# Changing a nanobody at a ferredoxin surface: a residue-by-residue case study

The target is a bacterial ferredoxin: MRLTVNLRTCLRSGQCTYMHPRLFREGEDGFPVVLVEHPEGELLQEAQEAAELCPSSSIQLLEENAAG

The starting nanobody, with residues numbered sequentially along the chain: QVQLQESGGGLVQAGESLRLSCAASGGTSSIVLMGWFRQAPGKEREFVASIVVKYGFPYAMDFVKGRFTISRDNSKNTLYLQMNSLKPEDTAVYYCAAKLRGRYYLPGYGNYYWGQGTQVTVSS

The two are predicted to dock like this:
């Protein structure tokens, strides 16, 4: 899983950086910066929650192609 | 199956206050985020404020910051929007909205369930 933020739709609410400081920090102009691009275990569950809670759906978890 | 019913809208003068309510029913244990949106005539629906159900974390857009306060009564599954210092530009239909657990695949605001809306009119 790859954790990303769509900066074009992000509301710059600060919600993800406040609630999920292990995954995001506040960057320039109030946009979040992803700290853990490939979350696993407990961090993956937290990233799924961050995506669910984002008001504009700007936080996304993208499935990576599995080594097949 | 989640149903949202807004109330509390009306006609007020600039500078006055209103409190909007939204009663949630059906499948409410799955609600993870609730919010308020508004739509003025000829404009797109815009996000106003949200609150994270589990943690009570509120957020409001800058254009209403300091004037509107979002809150929720967990025991009654009721969302509130306290609107103070109302301006004519706040005139709109206000919609209660909710996001459910596991629903994050759609872009933008497509993951929300919507209420019917309540009219707020602020005259100068």
């Amino acid at each position: 899983m790859r954790l990303t933020v769509n900066l074009r739709t992000c509301l710059r609410s600060g919600q993800c950086t406040y609630m999920h400081p292990r995954l995001f920090r506040e960057g320039e102009d109030g946009f979040p910066v992803v700290l853990v691009e490939h979350p696993e275990g407990e961090l993956l569950q937290e990233a799924q929650e961050a995506a669910e809670l984002c008001p504009s759906s700007s936080i996304q978890l993208l499935e990576e192609n599995a080594a097949g | 199956q989640v149903q949202l019913q807004e109330s509390g809208g009306g006609l007020v003068q600039a500078g006055e206050s209103l409190r909007l309510s939204c009663a949630a029913s059906g499948g409410t244990s799955s609600i993870v985020l609730m919010g308020w949106f508004r739509q003025a005539p000829g404009k797109e629906r815009e996000f106003v404020a949200s609150i994270v159900v589990k943690y009570g974390f509120p957020y409001a857009m800058d254009f209403v910051k300091g004037r509107f306060t979002i809150s929720r009564d967990n025991s009654k599954n009721t969302l509130y929007l306290q609107m103070n210092s109302l301006k004519p530009e706040d005139t709109a239909v206000y919609y209660c909205a909710a996001k459910l657990r596991g629903r994050y695949y759609l872009p933008g605001y497509g993951n929300y369930y919507w209420g019917q809306g309540t009219q707020v009119t602020v005259s100068s």

The structures and binding effects described here were all computed from structural models; none was measured in the laboratory.

1. The first variant carried Y112W. Tyr112, in CDR3 of the nanobody, packed against the target's Pro55, and its side chain hydrogen-bonded to that residue's backbone. Computed binding was essentially unchanged, so the starting design remained the baseline. Trp112 kept both the packing and the hydrogen bond to Pro55, while the backbone of the binder's Leu106 picked up a hydrogen bond to the target's Ser57. Both side chains are large aromatics that can also hydrogen-bond, which probably explains why they were interchangeable here.

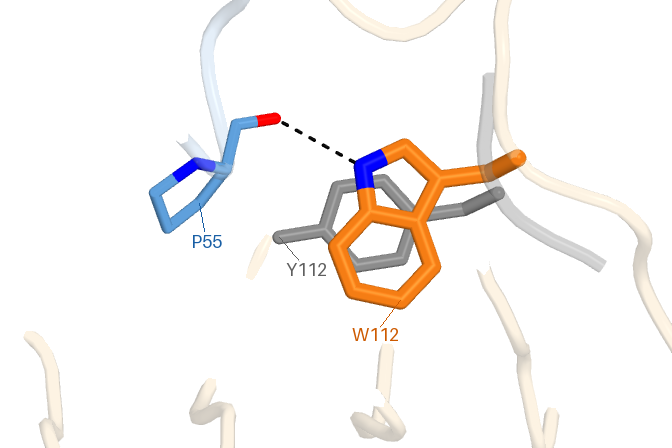
Y112W in close-up beside the target's Pro55, with the old side chain in gray, the new one in orange and the target in blue. Each close-up shows one of several predicted models, with close polar atoms joined by dashes; the text follows the consensus of the predictions, so the two can differ.

2. Y109I was the next mutation, again made on the starting design. Tyr109, also in CDR3, lay against the target's Ser56. Computed binding held level, and the baseline did not change. Ile109 made no lasting contact with the target, so the packing on Ser56 was lost without a visible penalty. In this version of the complex, that contact seems to have contributed little to the prediction.

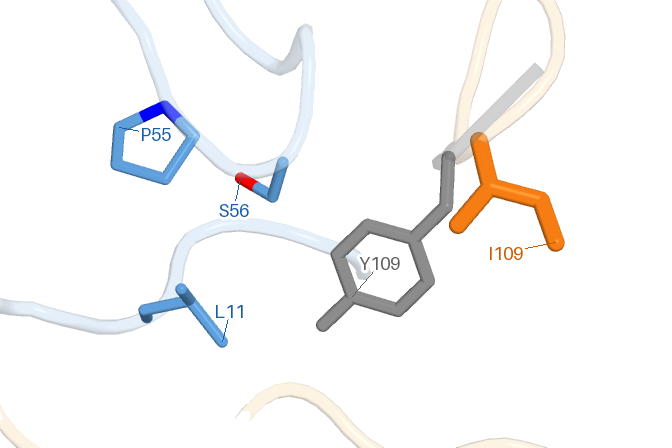
Y109I in close-up, with the target's Leu11, Pro55 and Ser56.

3. The third variant tested L106Y on the same baseline. Leu106, in CDR3, sat at the margin of the interface and made only a glancing contact with the target's Ser57. Computed binding stayed about where it was, and the starting design was kept. Tyr106 touched Ser57 just as lightly. With so little contact before or after, the larger aromatic ring probably had nothing to work on in this pose.

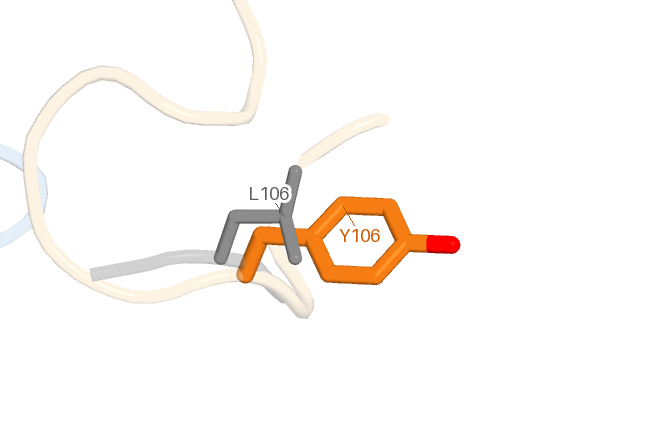
L106Y in close-up; no target residue lies near enough to be drawn.

4. S50K replaced a small CDR2 residue with a long, positively charged one. Ser50 had only brushed the target's Gln15 and Pro55. Computed binding went down, and the baseline stayed as it was. The model did not settle on a reliable placement for this complex, so individual contacts of Lys50 cannot be interpreted. A plausible reason is that a bulky, charged side chain was hard to fit where serine had taken up very little room.

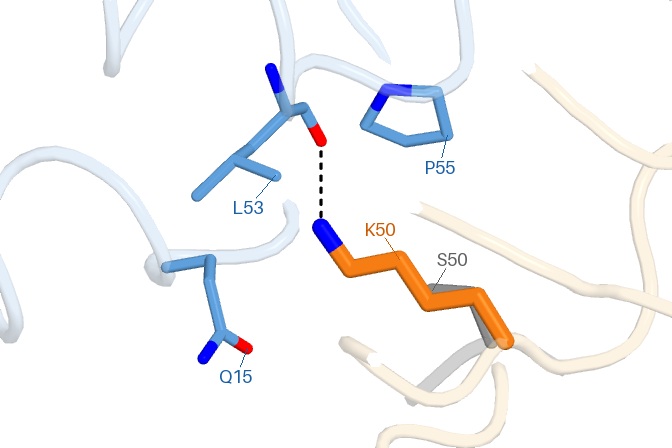
S50K in close-up, with the target's Gln15, Leu53 and Pro55.

5. V52L was made in CDR2. Val52 packed on the target's Met19 and Leu53, two hydrophobic residues. Computed binding went up, and this variant became the new baseline. Leu52 held on to Met19 and Leu53 and added packing on Gln15, while the binder's neighboring Phe57 gained contact with the target's Gly14. Leucine is larger than valine and offers more nonpolar surface, which likely suited this mostly hydrophobic patch.

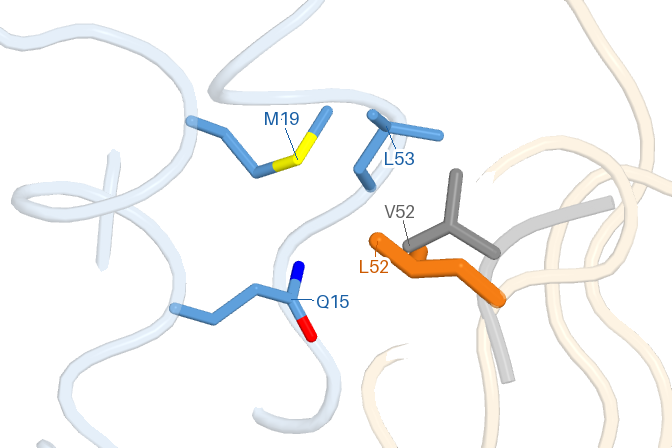
V52L in close-up, with the target's Gln15, Met19 and Leu53.

6. The next variant joined L52V + K99R on the new baseline. The first mutation restored the original valine at a position where leucine packed on the target's Gln15, Met19 and Leu53. The second altered Lys99 in CDR3, whose side chain hydrogen-bonded to the backbone of the target's Glu52 and Cys54. Computed binding went down, so Leu52 and Lys99 were retained. Arg99 actually reached further, hydrogen-bonding to the backbone of Ala51, Glu52 and Cys54 and packing on Glu52. Val52 kept its three partners, but Leu33 lost its packing on Pro55 and Phe57 its contact with Gly14. Undoing V52L would by itself be expected to cost predicted binding; what K99R contributed cannot be separated out.

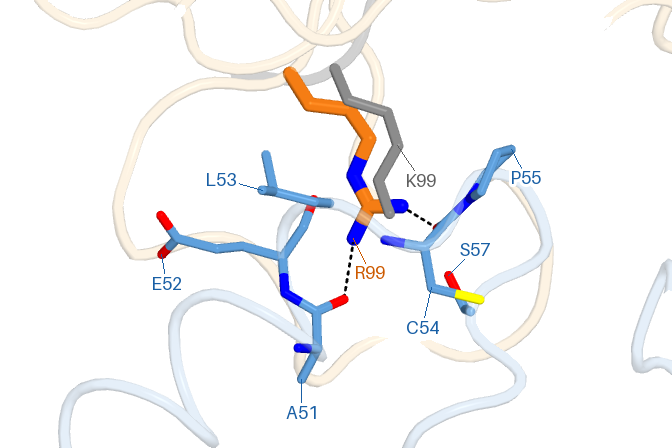
K99R in close-up, with the target's Ala51, Glu52 and Cys54 among the residues drawn.

7. L52I changed the same CDR2 position alone. Leu52 was packing on the target's Gln15, Met19 and Leu53. Computed binding went down, and the baseline kept its leucine. Ile52 still met Gln15 and Leu53 but no longer packed on Met19, and Phe57 again lost Gly14. Isoleucine has as many carbons as leucine but branches closer to the backbone, so the likely problem was shape rather than a shortage of nonpolar character.

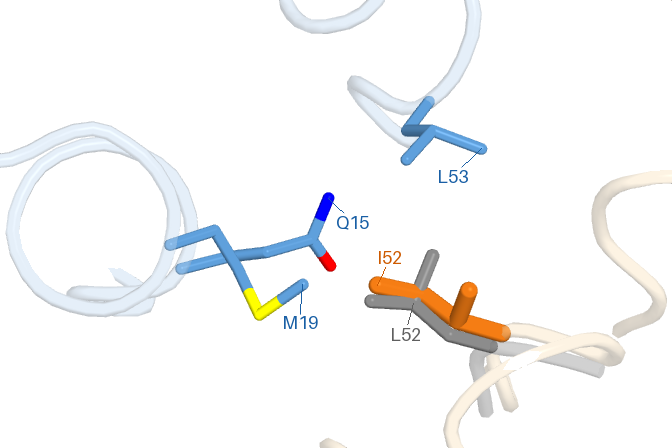
L52I in close-up, with the target's Gln15, Met19 and Leu53.

8. Y59F + Y104S paired a CDR2 mutation with one in CDR3. Tyr59 packed on the target's Leu11 and Ser13, and its side chain hydrogen-bonded to the backbone of Leu11; Tyr104 packed on Ala51 and Glu52. Computed binding went up, and the double variant became the baseline. Phe59 preserved the packing but gave up the hydrogen bond, and Ser104, though much smaller, still touched Ala51 and Glu52. The contacts do not account for the gain. Because the two mutations arrived together, neither can be credited with it.

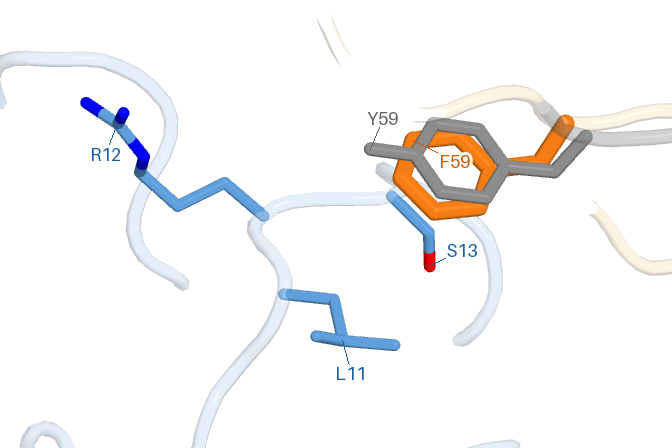
Y59F in close-up, with the target's Leu11, Arg12 and Ser13.

9. L106Y was then made on this baseline, which already held Leu52, Phe59 and Ser104. Leu106 still had no more than a slight contact with the target's Ser57. This time computed binding went up, and Tyr106 was carried forward. The new side chain itself only grazed Ser57 and Gln60. More changed around it: the side chain of Arg103 hydrogen-bonded to the backbone of the target's Leu61, the backbone of Ser104 hydrogen-bonded to Gln60, and Pro107 packed on Asn6. The benefit therefore probably came through a resettled CDR3 loop more than through direct contact by the tyrosine.

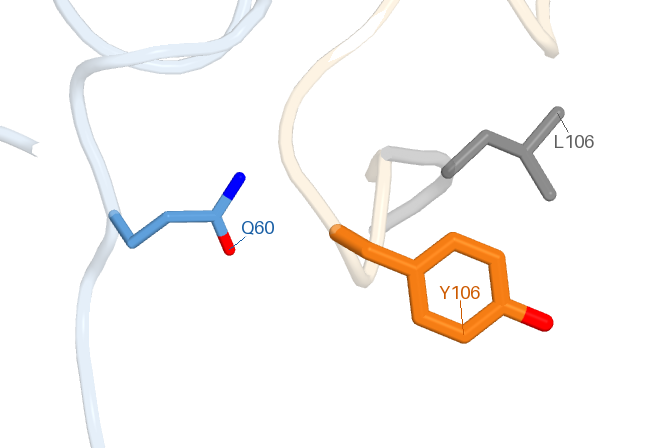
L106Y in close-up near the target's Gln60, with the old binder laid onto the new pose.

10. L52M + K99T changed two contact residues of the updated baseline. Leu52 packed on the target's Gln15, Met19 and Leu53; the side chain of Lys99 hydrogen-bonded to the backbone of Glu52 and Cys54 and also to Ser57. Computed binding went down sharply, and neither mutation was kept. Met52 held all three packing partners, whereas Thr99 lost every hydrogen bond and merely skimmed Glu52. A new salt bridge between the binder's Lys54 and the target's Glu49 did not make up the difference. Threonine's shorter, uncharged side chain may explain much of the drop, although the pairing leaves the share of L52M open.

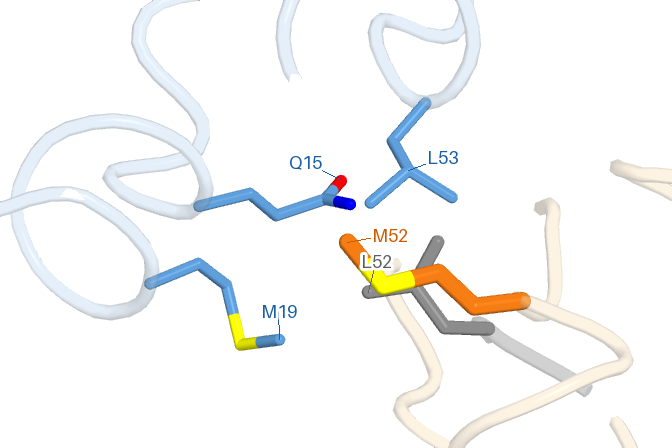
L52M in close-up, with the target's Gln15, Met19 and Leu53.

11. Y55K + F57T altered two aromatic residues in CDR2. Tyr55 packed on the target's Met19 and Leu53 and hydrogen-bonded to Glu49, while Phe57 packed on Ser13, Gly14, Gln15 and Tyr18. Computed binding fell a long way, leaving the baseline in place. Lys55 kept only Met19, and despite its positive charge it formed no contact with the acidic Glu49. Thr57 had no lasting contact at all. Hydrogen bonds from Gly102, Arg103 and Ser104 in CDR3 disappeared too. Losing two aromatic side chains is the likeliest cause, but their separate costs are unknown.

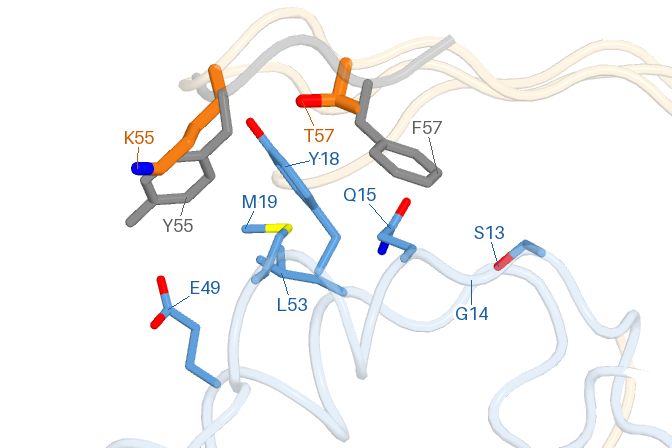
Y55K and F57T in close-up, with the target's Gln15, Tyr18, Met19 and Glu49 among the residues drawn.

12. L52T put a small, partly polar side chain in place of Leu52, which packed on the target's Gln15, Met19 and Leu53. Computed binding went down, and leucine stayed in the baseline. Thr52 reached Leu53 alone. Ser50 gained some packing on Pro55, evidently too little to compensate. Threonine's smaller nonpolar surface and its hydroxyl group probably made it a poor match for this patch.

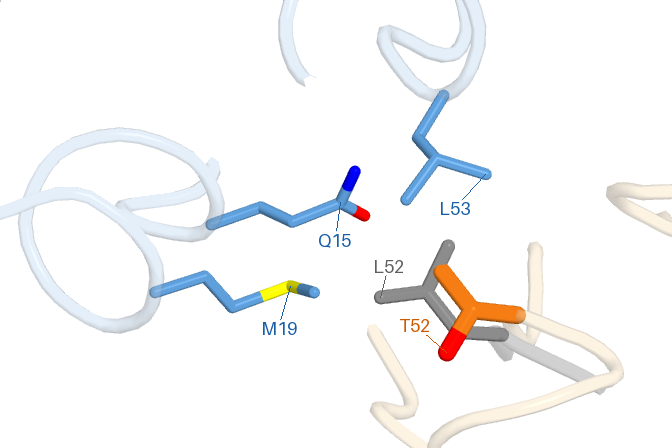
L52T in close-up, with the target's Gln15, Met19 and Leu53.

13. F57H + R101L combined a CDR2 mutation with one in CDR3. Phe57 packed on the target's Ser13, Gly14, Gln15 and Tyr18, and Arg101 packed on the acidic Glu52. Computed binding dropped heavily, and the baseline was unchanged. His57 kept Gln15 and Tyr18 but not Ser13 or Gly14. Leu101 still lay against Glu52, though without arginine's positive charge, and the backbone hydrogen bond from Gly102 to Glu52 was lost. A more polar ring at 57 and the missing charge at 101 could each have contributed; the variant does not tell them apart.

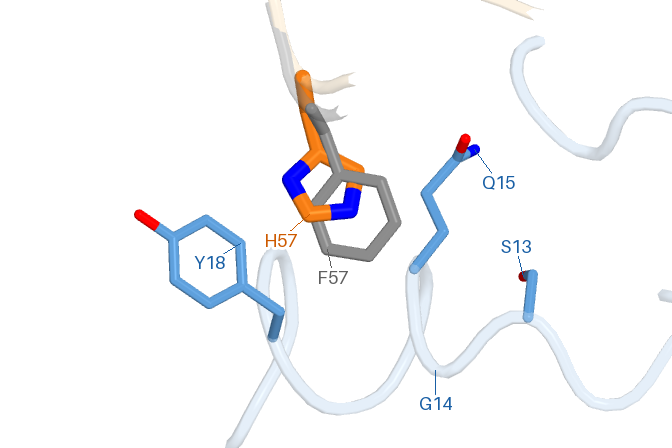
F57H in close-up, with the target's Ser13, Gly14, Gln15 and Tyr18.

14. F59H tested the CDR2 position where Phe59 packed on the target's Leu11 and Ser13. Computed binding went down, so phenylalanine remained. His59 packed on the same two residues, which means the listed contacts do not reveal the cause. Histidine's ring is more polar than phenylalanine's, and that may have made it a weaker partner for the nonpolar Leu11.

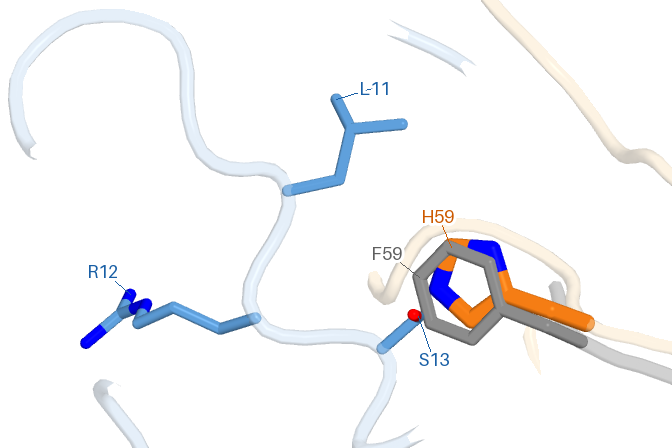
F59H in close-up, with the target's Leu11, Arg12 and Ser13.

15. L52V + R103L brought valine back to position 52 and also changed CDR3. Leu52 packed on the target's Gln15, Met19 and Leu53, and the side chain of Arg103 hydrogen-bonded to the backbone of Leu61. Computed binding went down, and the baseline was retained. Val52 kept its three partners, while Leu103 exchanged the hydrogen bond for packing on Gln48 and Ala51. Arg101 also lost its packing on Glu52. Leucine cannot hydrogen-bond through its side chain, which may have hurt, but the return to valine clouds the comparison.

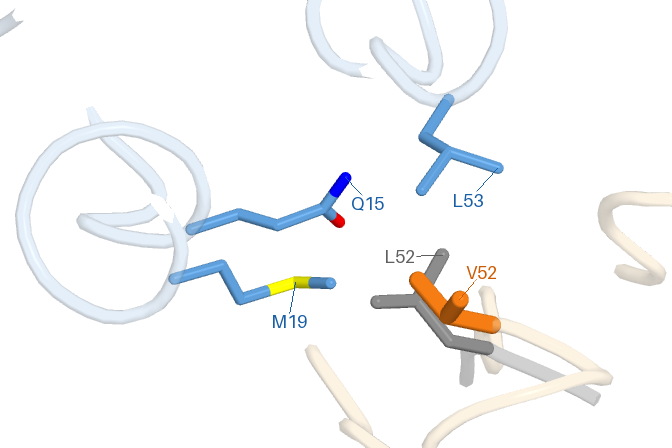
L52V in close-up, with the target's Gln15, Met19 and Leu53.

16. R101T + S104R changed two CDR3 residues. Arg101 packed on the target's Glu52; Ser104 hydrogen-bonded to Ser57 through its side chain and to Gln60 through its backbone. Computed binding went down, and both original residues stayed. Thr101 hydrogen-bonded to Glu52, but Arg104 found no stable partner. Tyr105 formed new contacts with Ser57 and Gln60, while Arg103 lost its bond to Leu61 and Pro107 its packing on Asn6 and Thr9. The bulk of Arg104 may have disturbed the loop, though R101T could also have played a part.

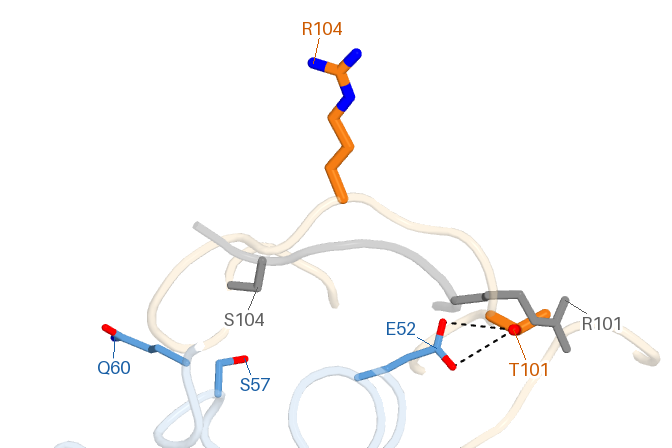
R101T and S104R in close-up, with the target's Glu52, Ser57 and Gln60.

17. F57Y added a hydroxyl group to the aromatic ring that packed on the target's Ser13, Gly14, Gln15 and Tyr18. Computed binding was level with the baseline, which kept phenylalanine. Tyr57 still packed on Gln15 and Tyr18, and its side chain hydrogen-bonded to the backbone of Ser13 as packing on Ser13 and Gly14 fell away. The new polar contact probably offset the lost packing.

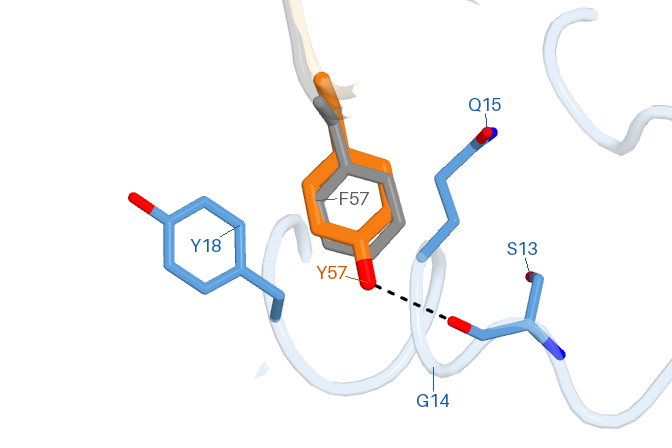
F57Y in close-up, with the target's Ser13, Gly14, Gln15 and Tyr18.

18. Y109A cut back the CDR3 tyrosine that now packed on the target's Pro55 and Ser56. Computed binding went down severely, and Tyr109 was kept. Ala109 had no lasting contact, and losses spread: Tyr55 came away from Leu53, Lys99 lost its hydrogen bond to the backbone of Glu52, and Arg103 lost its bond to Leu61. Alanine's tiny side chain probably left a gap that the loop could not absorb. Y109I had been neutral on the starting design, but both the replacement and the background differed there.

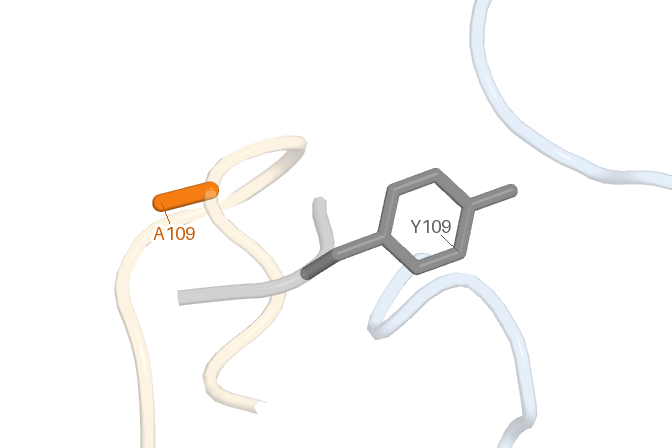
Y109A in close-up, with the old binder laid onto the new pose; no target residue lies near enough to be drawn.

The best design overall was the baseline reached with the second L106Y variant. It carries V52L, Y59F, Y104S and L106Y, and its computed binding is far above that of the starting nanobody.

The final nanobody: QVQLQESGGGLVQAGESLRLSCAASGGTSSIVLMGWFRQAPGKEREFVASILVKYGFPFAMDFVKGRFTISRDNSKNTLYLQMNSLKPEDTAVYYCAAKLRGRSYYPGYGNYYWGQGTQVTVSS

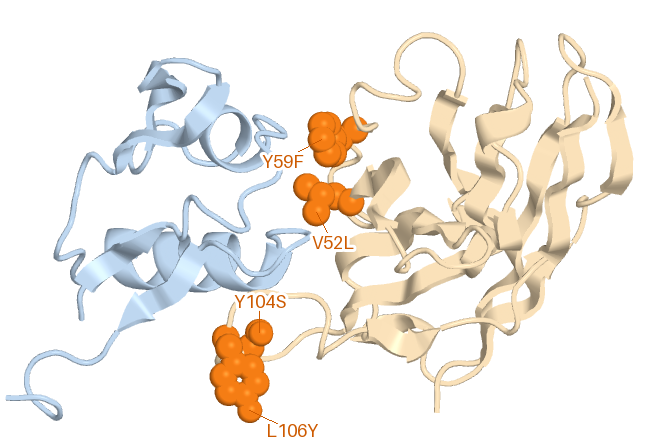
The whole final complex, with the target in pale blue, the nanobody in pale orange and the side chains that differ from the start as orange spheres.

## What this target wants from a binder

The predictions favor a nonpolar CDR2 centered on leucine at 52, facing the target's Gln15, Met19 and Leu53. Valine, isoleucine and threonine were all poorer there; methionine was tried only alongside K99T. Position 57 favors a flat aromatic, with phenylalanine and tyrosine equivalent, while histidine and threonine appeared only in paired variants that fell sharply. At 59, phenylalanine is preferred to histidine against Leu11, but its advantage over tyrosine was never isolated. Tyr55, which joins packing to a hydrogen bond with Glu49, looks worth keeping.

In CDR3, Lys99 supplies hydrogen bonds around Glu52, Cys54 and Ser57, although its replacements were always paired with changes at 52. Tyr109 should not be cut to alanine, and position 112 accepts tyrosine or tryptophan beside Pro55. Tyr106 helped only in the later background, a reminder that the value of a mutation can depend on its neighbors. Ser104 and the arginines at 101 and 103 belong to the best design, but their individual worth remains unresolved.

The clearest things to avoid are a lysine at 50, polar or poorly shaped side chains at 52, and the loss of the large side chain at 109.